Researcher: The target is the DNA-binding transcriptional repressor MarR from Planctomycetota: MKQQERPGFLISRLAYLFRLRIEALLAENDCELSAEESALLMVLVESGQPLRRGEFAEIMLRDKTTITRQLDGLVAKGLVQRKQDPSDGRAFLIYPTSKGTRQINKILPAAKALRDSLKQGLTAEEWEIGMKAMRQMKDNLIAMDSKKVTPTPQRVRQPEHTDKSTS

The starting design is an 83-residue minibinder: MSLKEQLLASLEENIELARAGRGRLEIYNRLAARFMAKLDEVESPGEEAVASEFLAAIFDVRFSEEGDVEAILQRYLAIIRGI

Where does it sit?

Modeller: Its third helix lies across the target's G48–P50 loop, strand residues K83, Y95 and P96, and the adjoining T97 and S98. Its second helix and the following loop meet the target helix bearing S98, T101 and R102. All structures and binding effects here are predictions, so experiments might show something different.

Researcher: Binder L39, in that loop, rests against target S98, T101 and R102. Would L39V likely compromise the binder's hold?

Modeller: Yes, severely, by prediction. The mutant has no reliable bound arrangement. Valine is shorter and branches nearer the backbone, so it may not reach the surface leucine covers.

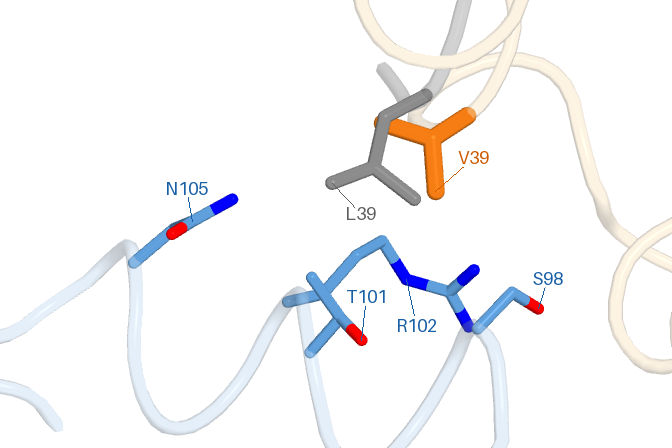
L39V beside target S98, T101, R102 and N105, with the old side chain gray, the new one orange and target residues blue. In every panel, a dashed line is a polar contact in that particular model; the discussion ignores those that don't recur across predictions.

Researcher: In helix 3, binder S52 contacts target T97 and hydrogen-bonds to the side chain and backbone of S98, while binder F63 leans on target Q49. Would binding be better or worse after S52Q/F63Y?

Modeller: Much worse, the prediction says, with no trustworthy placement. Glutamine may be too long for serine's close fit, but I cannot separate its effect from tyrosine's.

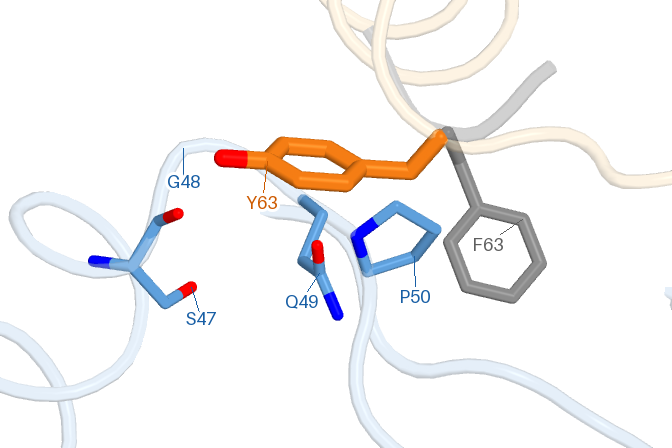
F63Y laid onto the earlier design's pose, near target S47, G48, Q49 and P50.

Researcher: Binder M36, in helix 2, grazes target N105. Binder E48, in helix 3, hydrogen-bonds to target S98 and forms a salt bridge with R102. Tell me whether M36Y/E48W gains or loses affinity.

Modeller: It loses a great deal of predicted affinity, and no convincing complex emerges. Tryptophan cannot replace the charge pairing, and either new ring might crowd the interface.

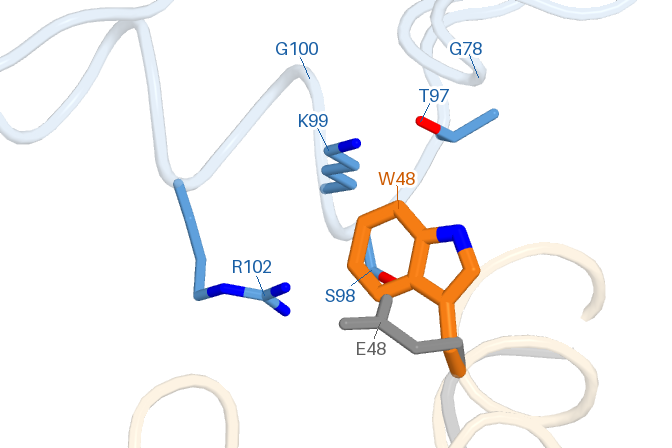
E48W laid onto the earlier design's pose, near target T97, S98, K99 and R102.

Researcher: Would M36I, changing only that methionine near target N105, bind less well than the starting design?

Modeller: No, it is predicted to bind better, and becomes the current lead. Isoleucine makes no persistent target contact, so the contacts leave this gain unexplained.

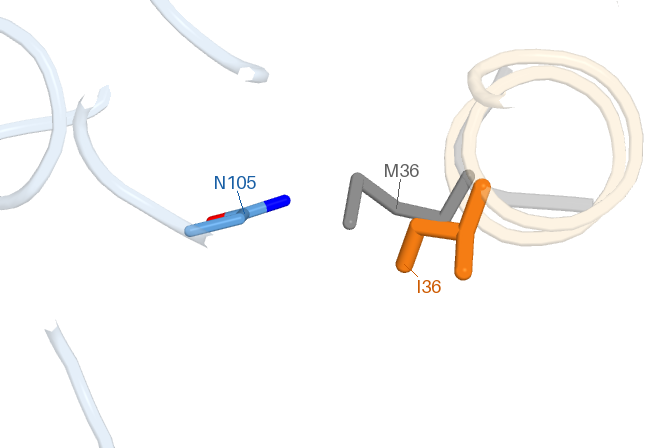
M36I beside target N105.

Researcher: Binder loop residue D40 brushes target R102, and binder A56, in helix 3, nestles against target K83 and Y95. Would D40W/A56D likely loosen the hold?

Modeller: Yes, the expected loss is large, and the binder's position becomes uncertain. Burying aspartate where alanine fits could cost it favorable contact with water, though the bulky tryptophan may also contribute.

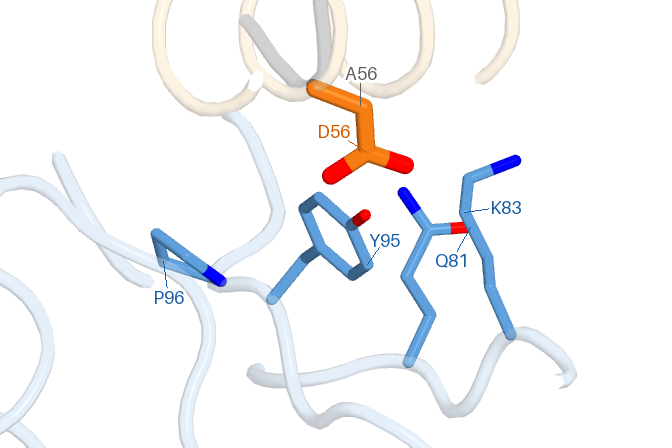
A56D laid onto the earlier design's pose, near target Q81, K83, Y95 and P96.

Researcher: In the current lead, binder L39 contacts target S98 and R102, with binder D40 just reaching the latter. Is binding better or worse after L39H/D40S?

Modeller: Far worse, as modelled. Histidine keeps only target R102, and serine has no lasting partner. Binder E48 and S52 lose hydrogen bonds to target S98, although the S52 backbone gains one to target Q81 and binder F63 meets target P50. A polar ring may substitute poorly for leucine, but neither mutation is isolated.

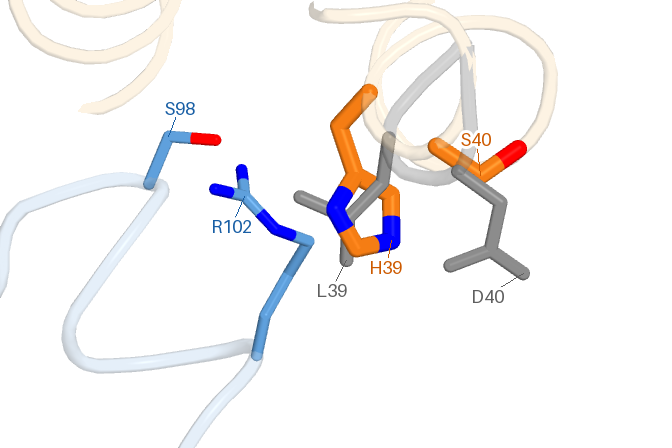
L39H/D40S near target S98 and R102, with the old binder laid onto the new pose.

Researcher: Binder R62, in helix 3, skims target S47 and G48. Does R62K gain or lose affinity?

Modeller: Neither; predicted affinity is about unchanged, so the lead keeps arginine. Lysine hydrogen-bonds to the target's S47 backbone and lies against G48, while binder F35 picks up target T101 and binder F63 picks up target P50. Added contacts need not bring a gain.

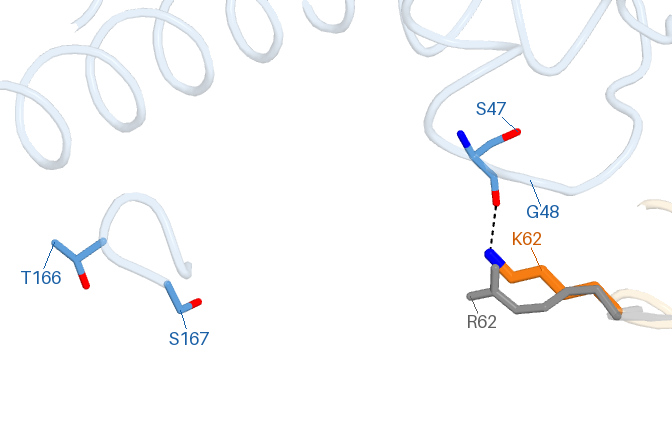
R62K with target S47, G48, T166 and S167.

Researcher: Binder loop residue V42 lightly touches target S98 and R102, and binder F63 rests on target Q49. Would V42P/F63R bind less well than the current lead?

Modeller: No, it is predicted to bind far better, and both mutations join M36I in the lead. Binder R63 forms a salt bridge with target E55, hydrogen-bonds to the P50 backbone and lies along P50 and L93, despite the like charge of target R52 nearby. Proline keeps valine's faint contacts.

Elsewhere, binder F35 gains target T101, and binder L39 trades target S98 for N105 and a hydrogen bond from its own backbone to R102. Binder E48 loses hydrogen bonds to target S98 and K99. Arginine's new partners offer a plausible explanation, though proline might help by stiffening the loop.

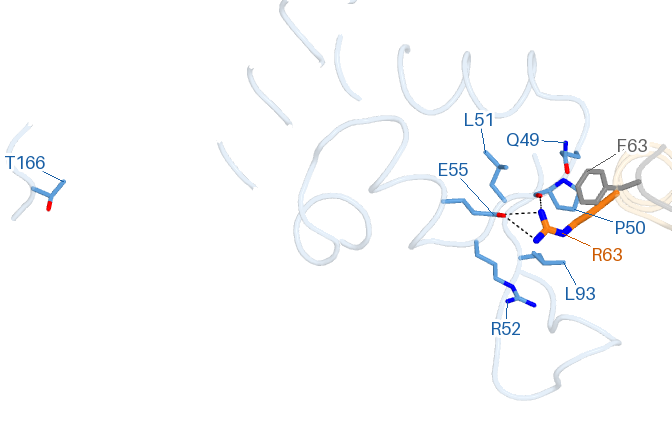
F63R among target Q49, P50, R52, E55 and L93.

Researcher: Binder L39 now meets target T101, R102 and N105. Binder F59, in helix 3, sits among target L44, G48, Q49, P50, Y95 and P96. Would L39V/F59I likely compromise the hold?

Modeller: Yes, the computed hold is much weaker. Valine only grazes target S98, and isoleucine loses target L44 and G48. Binder R62 leaves the target loop and binder R63 loses its hydrogen bond there, though binder Y76 gains target K83. Both smaller side chains seem to lack reach, but L39V is damaging alone in the starting design, so F59I's share is unclear.

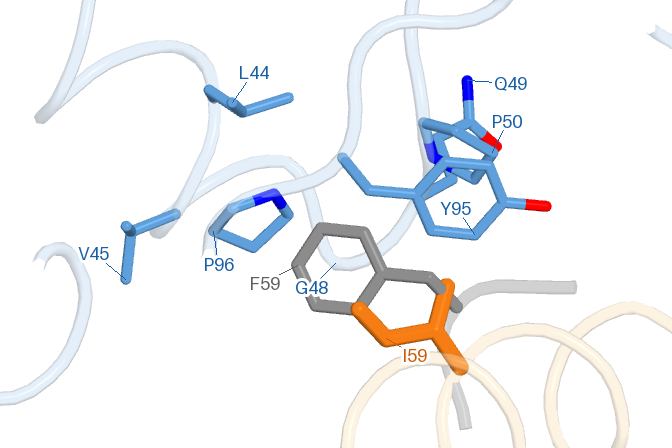
F59I among target L44, G48, Q49, P50, Y95 and P96.

Researcher: Binder A56 touches target K83 and Y95, beside the patch that binder F59 fills. Would the binder do better or worse after A56V/F59R?

Modeller: Predicted binding is much worse, without a dependable docking position. Valine may overfill alanine's space, or arginine may bring charge onto a surface better suited to an aromatic ring.

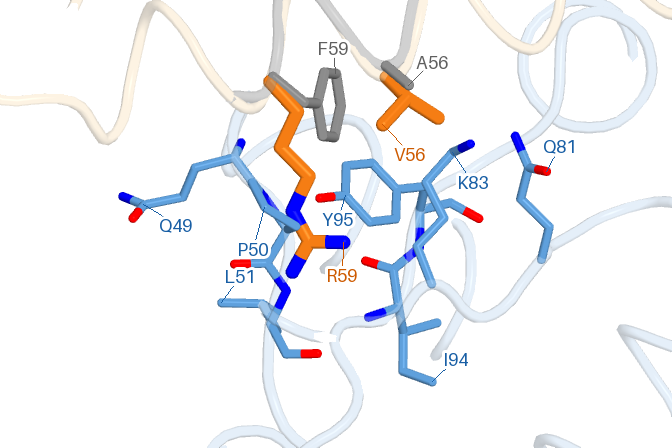
A56V/F59R laid onto the earlier design's pose, near target Q49, P50, Q81, K83 and Y95.

Researcher: Binder I36 just reaches target N105, and binder R62 now lies against target G48 and Q49. Tell me whether I36M/R62K gains or loses affinity.

Modeller: Neither; computed affinity is similar, and the lead stands. Both replacements keep the same contacts, suggesting that isoleucine's earlier advantage may depend on the surrounding sequence.

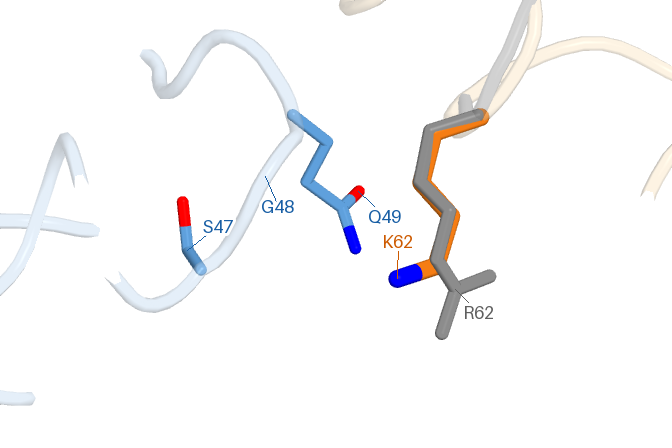
R62K beside target S47, G48 and Q49.

Researcher: Binder R63 engages target P50, L93 and E55. Would R63Q bind less well than the current lead?

Modeller: Yes, far less well, by prediction. Glutamine still touches target P50, but the backbone hydrogen bond, the L93 contact and the E55 salt bridge disappear. Binder R62 also loses target Q49. This single mutation shows that arginine matters here, probably through both length and positive charge.

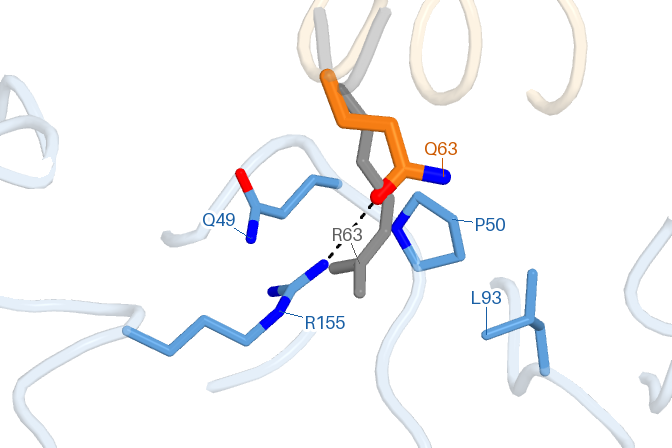
R63Q near target Q49, P50, L93 and R155, with the old binder laid onto the new pose.

Researcher: Binder F59 spans the target's G48–P50 loop and Y95–P96 strand, while binder R63 pairs with target E55. Would F59N/R63E likely weaken the hold?

Modeller: Yes, a sharp weakening is expected, and no credible bound structure appears. Asparagine lacks the ring's broad nonpolar face, and glutamate could repel target E55. Either might account for the loss.

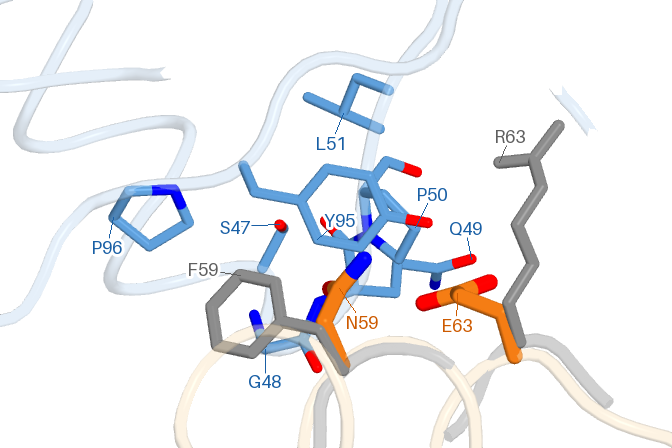
F59N/R63E laid onto the earlier design's pose, near target G48, Q49, P50, Y95 and P96.

Researcher: With binder R62 against target G48 and Q49 in this lead, is binding better or worse after R62K alone?

Modeller: Neither, it is expected to be similar, and arginine stays. Lysine touches the same residues, so either long, positive side chain seems adequate.

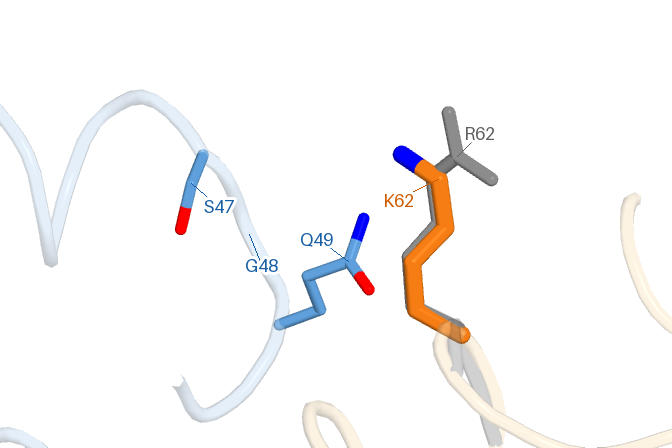
R62K next to target S47, G48 and Q49.

Researcher: Binder F35, in helix 2, covers target S98 and T101. Binder E53, in helix 3, forms a salt bridge with target K83. Does F35L/E53Q gain or lose affinity?

Modeller: It loses predicted affinity heavily. Leucine has no stable target contact, and glutamine replaces the salt bridge with hydrogen bonds to target Q81 and K83. Binder L39 also loses target R102 and N105. The ring may support that neighboring patch, and neutral hydrogen bonds may not repay the lost charge pair, but the effects are entangled.

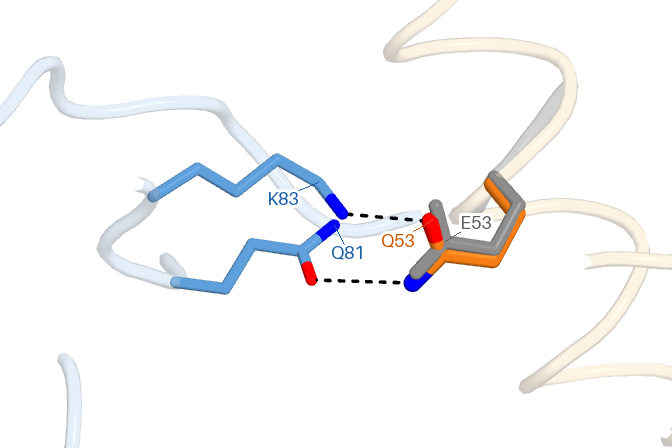
E53Q beside target Q81 and K83.

Researcher: Binder I36 brushes target N105, and binder I58, in helix 3, scarcely reaches target G48. Would I36M/I58T bind less well than the current lead?

Modeller: No, it is predicted to bind better, and takes the lead. Methionine grazes target T101 and N105, while threonine has no consistent target contact. I36M looks neutral alongside R62K, which hints at I58T, but that mutation never appears alone and the contacts do not explain the gain.

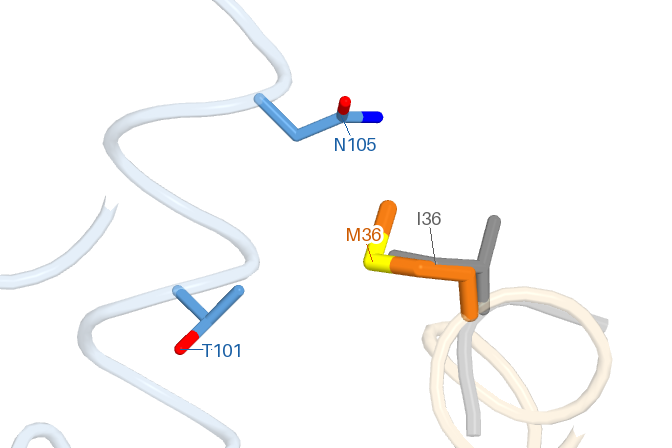
I36M beside target T101 and N105.

Researcher: Which design is best overall?

Modeller: That mutant, with far better predicted binding than the start and a confidently modelled interface. Position 36 is methionine again, leaving V42P/I58T/F63R as the net change: MSLKEQLLASLEENIELARAGRGRLEIYNRLAARFMAKLDEPESPGEEAVASEFLAATFDVRRSEEGDVEAILQRYLAIIRGI

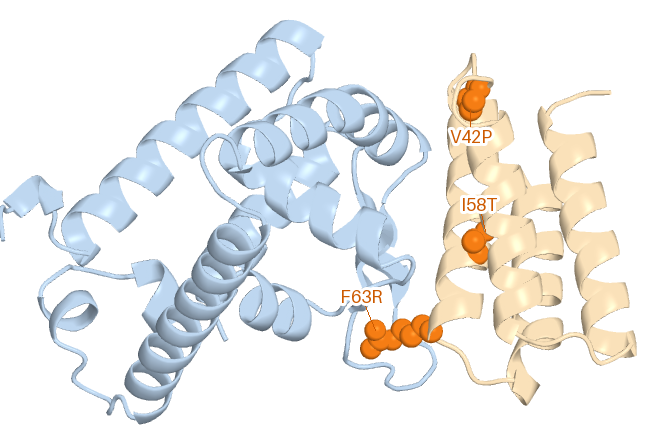
The whole final complex, with the target pale blue, the binder pale orange and side chains that differ from the start as orange spheres.

Researcher: What does this target want from a binder?

Modeller: The predictions most directly favor leucine at binder position 39, reaching the target helix around R102, and arginine at binder position 63, reaching target E55 and the P50 backbone. Paired mutations give less certain support to aromatic rings at binder 35 and 59, small side chains at 52 and 56, and glutamates at 48 and 53 facing target R102 and K83. Binder Y28 and D60 hydrogen-bond to the target's G48 backbone and Y95 respectively, though no mutant probes them.

On the binder's margins, position 62 accepts lysine or arginine and 36 accepts methionine or isoleucine, while P42 and T58 accompany gains with little direct contact. The predictions argue against shortening binder L39 or swapping R63 for glutamine and, more tentatively, against adding bulk at 52 or 56, replacing the rings at 35 or 59, or removing the acidic partners of target K83 and R102.